Q: The target is a Rieske domain-containing protein from a Verrucomicrobiales bacterium, and the design is a 91-residue minibinder.

Target: MKKALLTSLLALMITSCANDSQPDRWRFSDPLEVRAFRMNWEDKVSFDRILNPDGSLNATRIPEAGIILTGKQVAKLKAAVTGTHPKRPVVDCFWPHHAFVFYNGSEEIVGQINICFLCSNHSHSGEPSGLAGSWDFDELAELVTNIGLPIQNSNWK

Starting binder: MEILEHIKVERKVNGITIKAHKLKLDDGSFALIGRVESPKENQGLYFPLLLKSKEGKKLIDEIFEKIKNIKSWEEAEKIVKEMLEKKEKLK

Predicted complex (target, then binder):
């Protein structure tokens, strides 16, 4: 009994340690609601993030209330921004046209992700933690399209 | 989408920071991503263009050259207004 419990505890500890060492862990304090937006789409002043310094959402956002991600879509987002992904040549420009905003169970904004497909660049603050340094932009493009947001600006004429 | 050509300018003058990227993309479009930032104003001005036409490329080249020569916050404000007006005329 003691040896079997110790072996079981060691197996659980080894499993926990292995999981803790992987960069694909998505960590948060509460269940999160995720909303998607496009931004910087109009012929107005552009911004580098969806969340303003005063805590409000950027006025260039569309749709105004965002699109609530399904559980499957949240899983796709998690897979794209955690774990190991090939490094891509990154141009140090940043002009995001898409964002994900994270809400806690009290409808408070607790985090943001901003995506620049043009530059293959991103930014993040707040929850969730444990995000990878290199993200899967092909998967992110597929996700954004699946959510129903355009990737290319229709004003490219 | 891949970047085929990239010209970058970064300079600091009279308390402002100027950074601009001029890009050619593999779908034939051209981009300008310009920023002028002022710690004193605690804000930035943005010069974003993404255009595909010959006239669009010409506008991008023109505004990029003007950004390179910005010497003040007031001049940056004037150029961003000019850029937006000229972009509107391209339809």
């Amino acid at each position: 009994m003691k040896k079997a419990l110790l072996t079981s505890l060691l197996a659980l500890m080894i499993t926990s340690c292995a999981n803790d060492s992987q960069p694909d862990r998505w960590r948060f304090s509460d269940p999160l609601e995720v909303r998607a937006f496009r931004m910087n789409w109009e012929d107005k002043v552009s911004f580098d993030r969806i969340l303003n310094p005063d805590g409000s959402l950027n006025a260039t956002r569309i749709p105004e209330a965002g699109i609530i991600l399904t559980g499957k879509q949240v899983a796709k987002l998690k897979a794209a921004v955690t774990g190991t992904h090939p490094k891509r040549p990154v141009v140090d420009c940043f002009w995001p046209h898409h964002a994900f905003v994270f809400y806690n169970g009290s409808e408070e904004i607790v985090g943001q992700i901003n995506i620049c497909f043009l530059c293959s660049n991103h930014s993040h603050s707040g929850e969730p933690s444990g995000l990878a340094g290199s993200w899967d932009f092909d998967e992110l493009a597929e996700l954004v399209t699946n959510i129903g947001l355009p990737i290319q600006n229709s004003n490219w004429k | 989408m891949e970047i085929l050509e990239h010209i970058k300018v970064e300079r600091k003058v009279n308390g402002i920071t100027i950074k601009a990227h001029k890009l050619k993309l593999d779908d034939g479009s051209f981009a300008l991503i310009g920023r002028v930032e002022s710690p004193k104003e605690n804000q930035g001005l943005y010069f974003p263009l993404l255009l595909k036409s010959k006239e669009g490329k010409k506008l991008i080249d023109e505004i990029f050259e003007k950004i390179k020569n910005i010497k003040s916050w007031e001049e940056a404000e004037k150029i961003v207004k000019e850029m937006l007006e000229k972009k509107e005329k391209l339809k």

Where do they meet?

A: Mostly on target loops, where Val91, Cys93, Trp95 and Trp156 join helical Leu118 to offer nonpolar surface, alongside acidic Asp43, Asp48 and Asp92. Every structure and outcome here is computed, with no binding measured. Each mutant is compared with the template, the best design so far, and only a predicted gain replaces it.

Q: What does Leu23→Thr + Leu25→Phe + Asp27→Val + Ile33→Val do to the binder?

A: It gives a predicted loss, with no reliable pose. Binder Leu23, Leu25 and Ile33 all lie against target Leu118 in the template, so reshaping that cluster may spoil the fit.

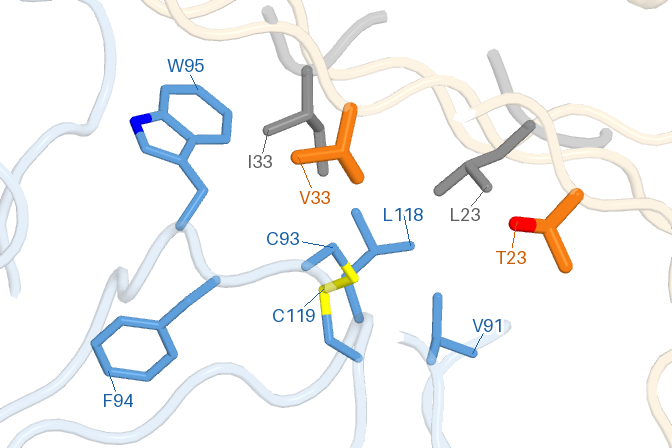
Ile33→Val and Leu23→Thr near target Cys93, Trp95 and Leu118, with old side chains gray, new ones orange and target residues blue. In every panel, a dashed line is a polar contact in that particular model; the text goes by what most predictions agree on, which may be fewer bonds.

Q: And Arg35→Gly + Leu50→Pro?

A: The prediction is essentially unchanged. Glycine gives up the salt bridge to target Asp48, and proline keeps target Trp156 but leaves Trp95. The binder shifts and pairs its Glu37 with target Arg49, perhaps compensating.

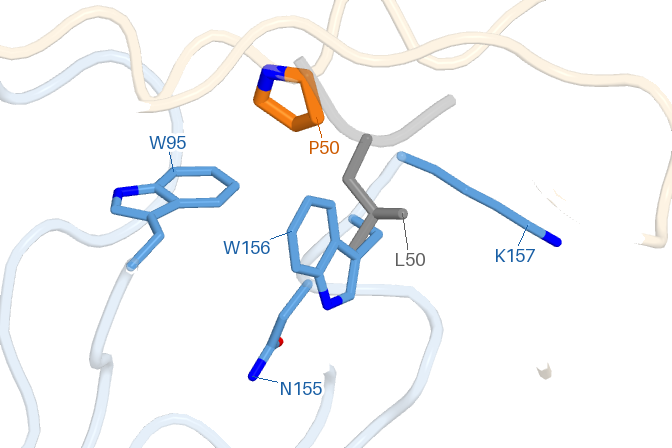
Leu50→Pro beside target Trp95 and Trp156.

Q: What about Ile33→Gln + Tyr46→His + Leu50→Arg + Glu88→Lys?

A: A loss is predicted, and the binder's placement becomes uncertain. Its Ile33 and Leu50 both cover target Trp95 in the template, and polar replacements probably suit that ring poorly.

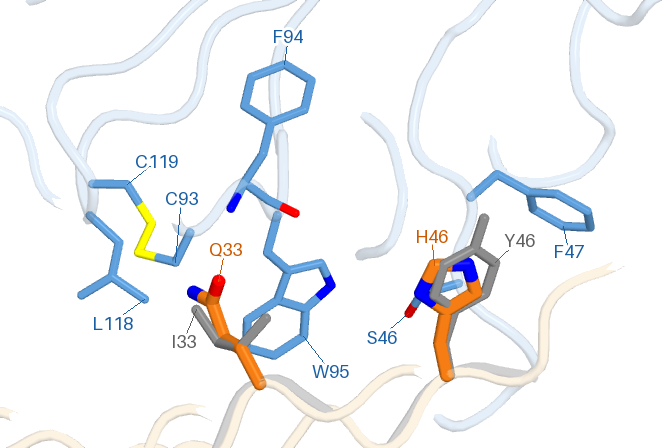
Tyr46→His and Ile33→Gln, overlaid on the template pose, near target Ser46 and Trp95.

Q: How does His21→Val + Pro48→Ala fare?

A: It brings a large predicted gain and becomes the template. Valine keeps target Cys93 but leaves Asp92, while alanine keeps target Trp95 and trades Ser46 for Trp156. In the shifted pose, binder Tyr46 forms a backbone hydrogen bond with target Ser46. Removing proline may let the strand settle closer, though neither substitution is tested alone.

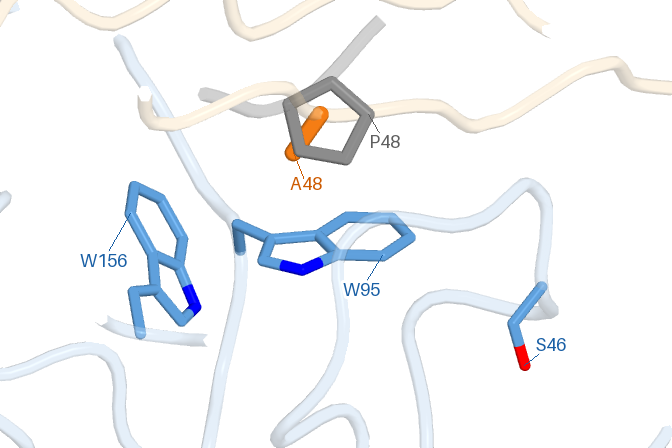
Pro48→Ala with target Ser46, Trp95 and Trp156.

Q: What follows from Tyr46→Ala + Ala48→Ile + Leu50→Lys + Glu55→Lys?

A: A predicted loss. Tyrosine spans target Phe47, Asp48 and Trp95, whereas alanine only grazes Trp95. Isoleucine adds target Val45 and binder Lys50 hydrogen-bonds to target Asn155, but these may not repay the missing ring.

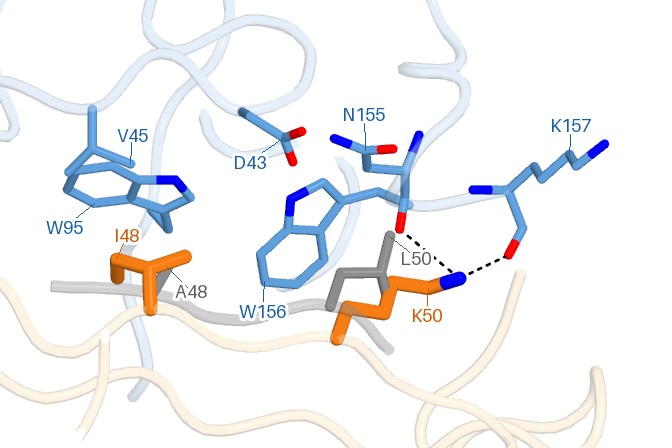
Leu50→Lys and Ala48→Ile near target Val45, Trp95, Asn155 and Trp156.

Q: And Tyr46→Phe + Lys52→Arg?

A: This mutant is a predicted gain, and both substitutions carry forward. Phenylalanine keeps target Phe47, Asp48 and Trp95 and adds Val45, although the backbone hydrogen bond disappears as the pose moves. Binder Leu50 also regains target Trp95. Position 52 makes no lasting contact either way, so shedding the hydroxyl among nonpolar neighbors is the likelier, but unproven, cause.

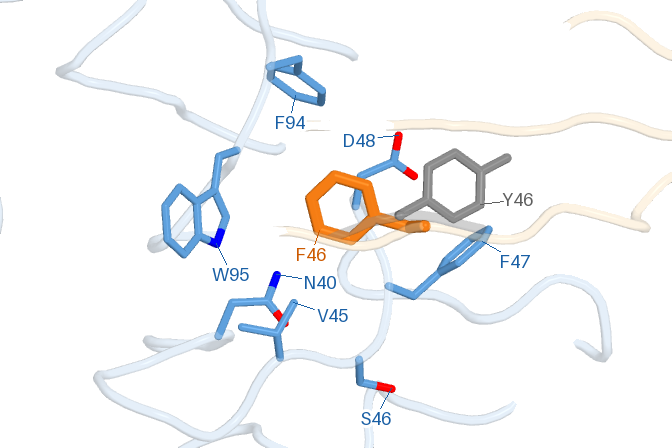
Tyr46→Phe among target Val45, Phe47, Asp48 and Trp95.

Q: What happens with Met1→Phe + Phe46→Leu?

A: The predicted loss is large. Leucine holds target Asp48 and Trp95 but misses Val45 and Phe47, suggesting that a broad ring fills this space better. Binder residue 1 also moves from target Asn153 and Asn155 to Leu118 and Trp156, so the cause may be shared.

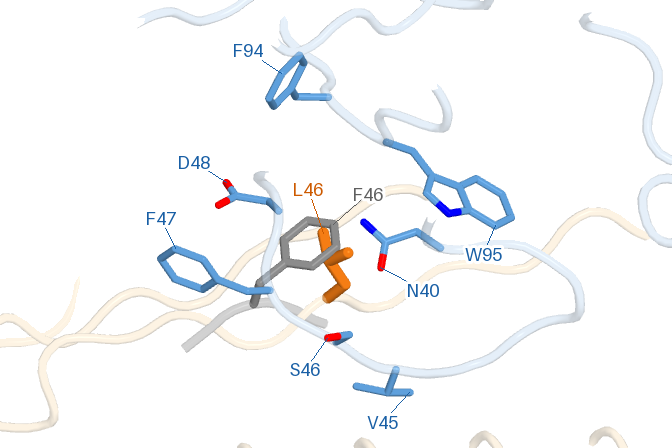
Phe46→Leu among target Val45, Phe47, Asp48 and Trp95.

Q: How about Arg35→Gln + Asn42→Glu?

A: It comes out as a predicted loss. The salt bridge to target Asp48 becomes a hydrogen bond, and glutamate scarcely reaches target Pro53, where asparagine rests. Both substitutions make the binder more negative, which may be unwelcome at this aspartate-rich site.

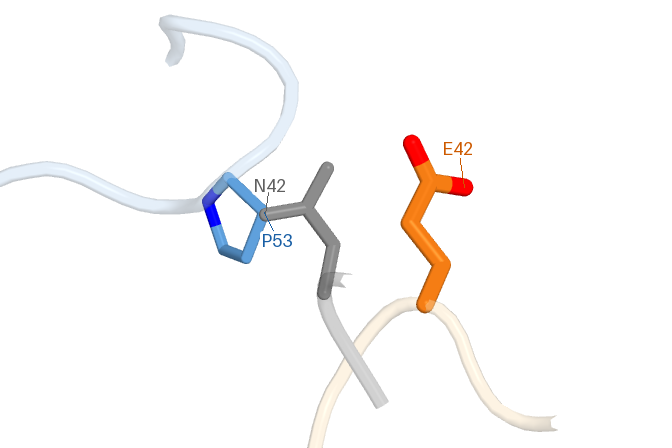
Asn42→Glu beside target Pro53, with the old binder overlaid on the new pose.

Q: What does His6→Phe + Glu10→Lys + Val21→His + Val80→Arg give?

A: A predicted gain, making this the template. Phenylalanine stays on target Val91, and replacing glutamate removes a like charge near target Asp92. The restored histidine touches target Val91 through Cys93 and hydrogen-bonds to Asp92, while arginine reaches the backbone of target Ser46. Any of the four could contribute.

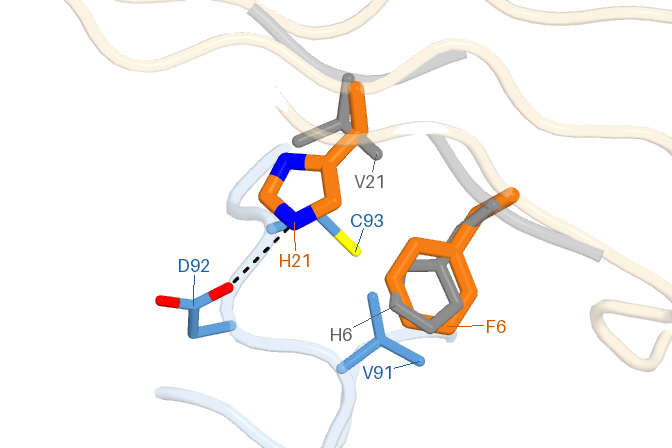
Val21→His and His6→Phe along target Val91, Asp92 and Cys93.

Q: And Lys8→Asn + Leu23→Lys?

A: A large loss is predicted, without a dependable pose. Asparagine cannot keep the salt bridge to target Asp92, and the new lysine puts charge where leucine borders target Cys93 and Leu118. Either could be costly.

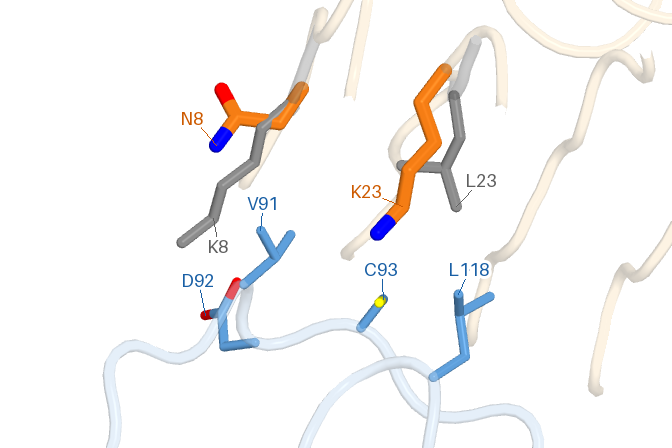
Leu23→Lys and Lys8→Asn, overlaid on the template pose, near target Asp92, Cys93 and Leu118.

Q: What about His21→Arg + Ile33→Pro + Arg35→Gln + Lys87→Tyr?

A: That is a large predicted loss, and no clear docking emerges. It alters the partners of target Asp92, Trp95 and Asp48 at once, and proline, lacking a backbone NH, may also disrupt its strand.

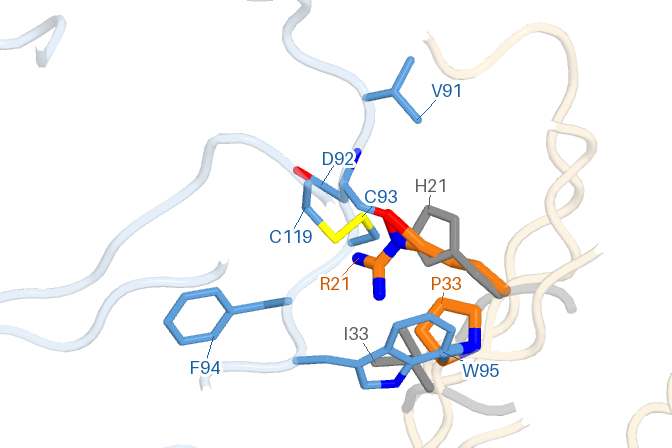
His21→Arg and Ile33→Pro near target Asp92, Cys93 and Trp95.

Q: How does Met1→Gln + Leu25→Arg + Asp27→Ala + Ile33→Arg do?

A: It shows a large predicted loss and cannot be placed reliably. Binder Ile33 sits against target Cys93, Phe94 and Trp95 in the template, a nonpolar patch probably ill suited to a long, charged arginine.

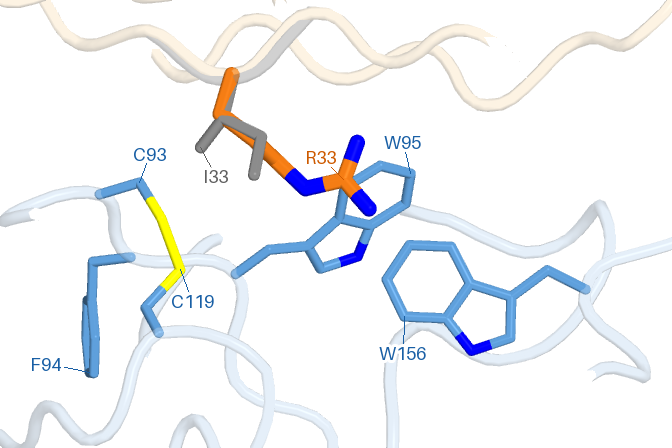
Ile33→Arg, overlaid on the template pose, by target Cys93, Phe94 and Trp95.

Q: And Met1→Gln + Leu50→Glu?

A: The result is a predicted loss. Methionine and leucine both cover target Trp156, and leucine covers Trp95 too; their replacements give up that packing. Glutamate hydrogen-bonds to target His97 and Asn153, but new polar contacts apparently fail to compensate.

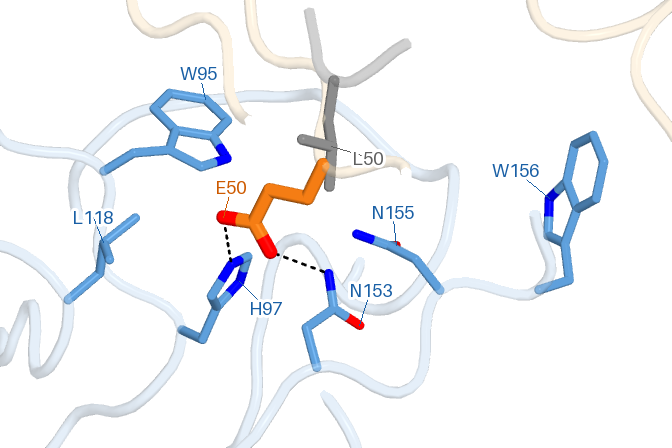
Leu50→Glu near target Trp95, His97, Asn153 and Trp156.

Q: What comes of Lys19→Leu + Leu25→Asn + Leu49→Arg + Arg80→Asn?

A: A large predicted loss, with the pose unresolved. The arginine that bonds to target Ser46 is gone, but the other three positions only skim the target in the template, so contacts explain little of the size.

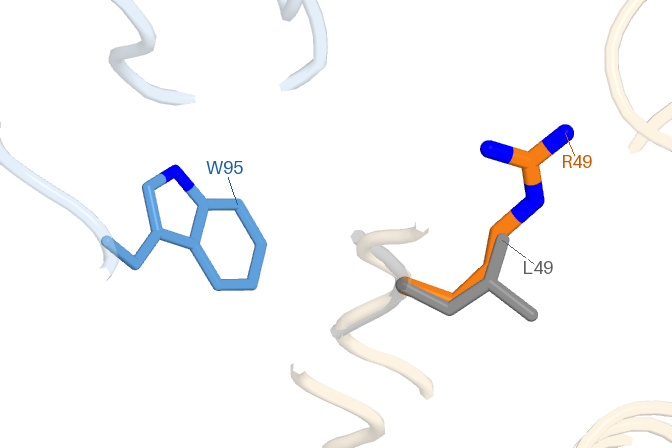
Leu49→Arg, overlaid on the template pose, near target Trp95.

Q: How about Lys8→Glu + Lys87→Arg?

A: The prediction stays level, so the template stands. Binder position 8 loses its salt bridge to target Asp92, but binder Lys10 takes it over, which may cushion the change. Either side chain at position 87 only brushes target Asp43.

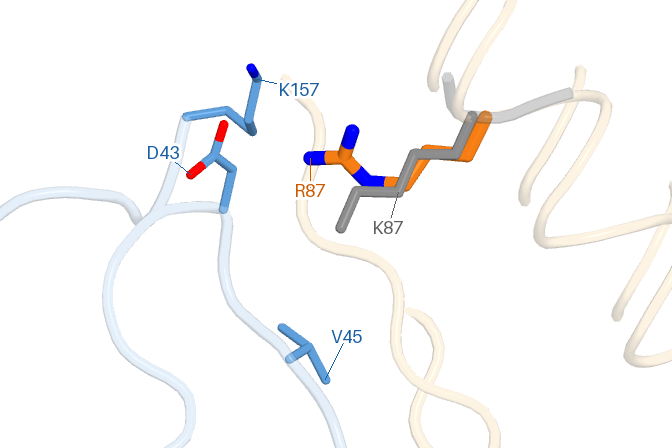
Lys87→Arg near target Asp43, Val45 and Lys157.

Q: And Lys8→Glu + Gly44→Pro?

A: Neither gain nor loss is predicted. Binder Lys10 again pairs with target Asp92. Proline adds packing on target Phe47, perhaps offset by the hydrogen bonds lost from binder His21 and Arg80.

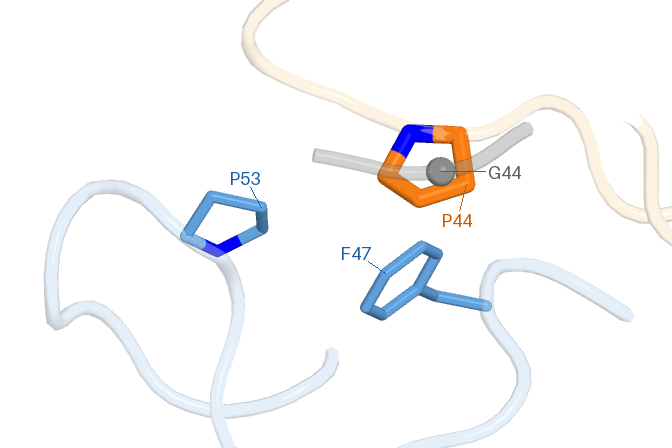
Gly44→Pro beside target Phe47 and Pro53.

Q: What does Asp27→Ala + Leu32→Asp + Arg35→Asn + Phe46→Met do?

A: It produces a large predicted loss and no trustworthy pose. The mutant lacks both the charge that pairs with target Asp48 and the ring against target Phe47. Aspartate, a poor strand former, may also unsettle the fold.

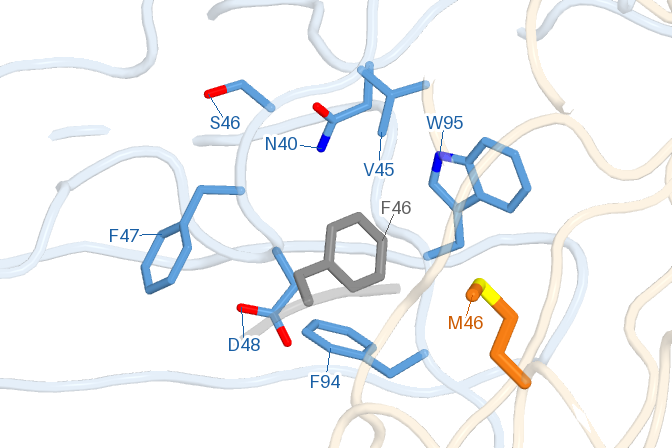
Phe46→Met, overlaid on the template pose, among target Val45, Phe47, Asp48 and Trp95.

Q: And Arg35→Gln + Gln43→Met?

A: Here the predicted loss is large. A hydrogen bond replaces the salt bridge to target Asp48, and methionine gives up the contact with target Pro53. Removing binder Arg35 is tolerated in one earlier mutant with a shifted pose, so its value may depend on context.

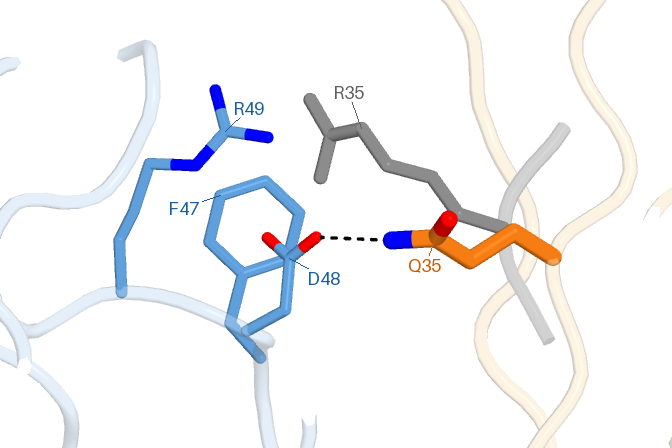
Arg35→Gln near target Phe47, Asp48 and Arg49.

Q: Which design is best overall?

A: The template carrying His6→Phe + Glu10→Lys + Tyr46→Phe + Pro48→Ala + Lys52→Arg + Val80→Arg, a large predicted gain over the start, with a confidently modelled interface.

Its sequence: MEILEFIKVKRKVNGITIKAHKLKLDDGSFALIGRVESPKENQGLFFALLLRSKEGKKLIDEIFEKIKNIKSWEEAEKIRKEMLEKKEKLK

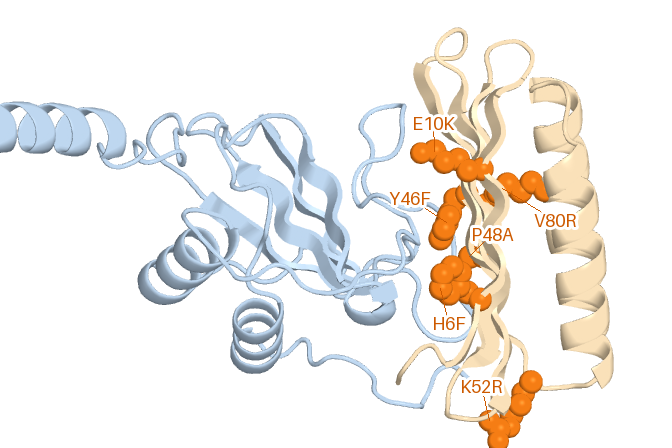
The whole final complex, with the target pale blue, the binder pale orange and side chains that differ from the start as orange spheres.

Q: So what does this target want from a binder?

A: The predictions favor a nonpolar center around target Trp95: binder Ile33, a phenyl ring at 46, a small alanine at 48 and Leu50, which shares target Trp156 with binder Met1. Binder Ile3 and Phe6 add nonpolar cover for target Val91.

Around that center, they favor binder His21 and a lysine at 8 or 10 facing target Asp92, binder Arg35 facing target Asp48, binder Gln43 on target Pro53, and binder Arg80 bonding to the backbone of target Ser46.

They disfavor polar or charged side chains at binder positions 23, 33 and 50, losing the ring at 46, and glutamine at 35. Since every mutant combines substitutions, these preferences for single positions remain inferences.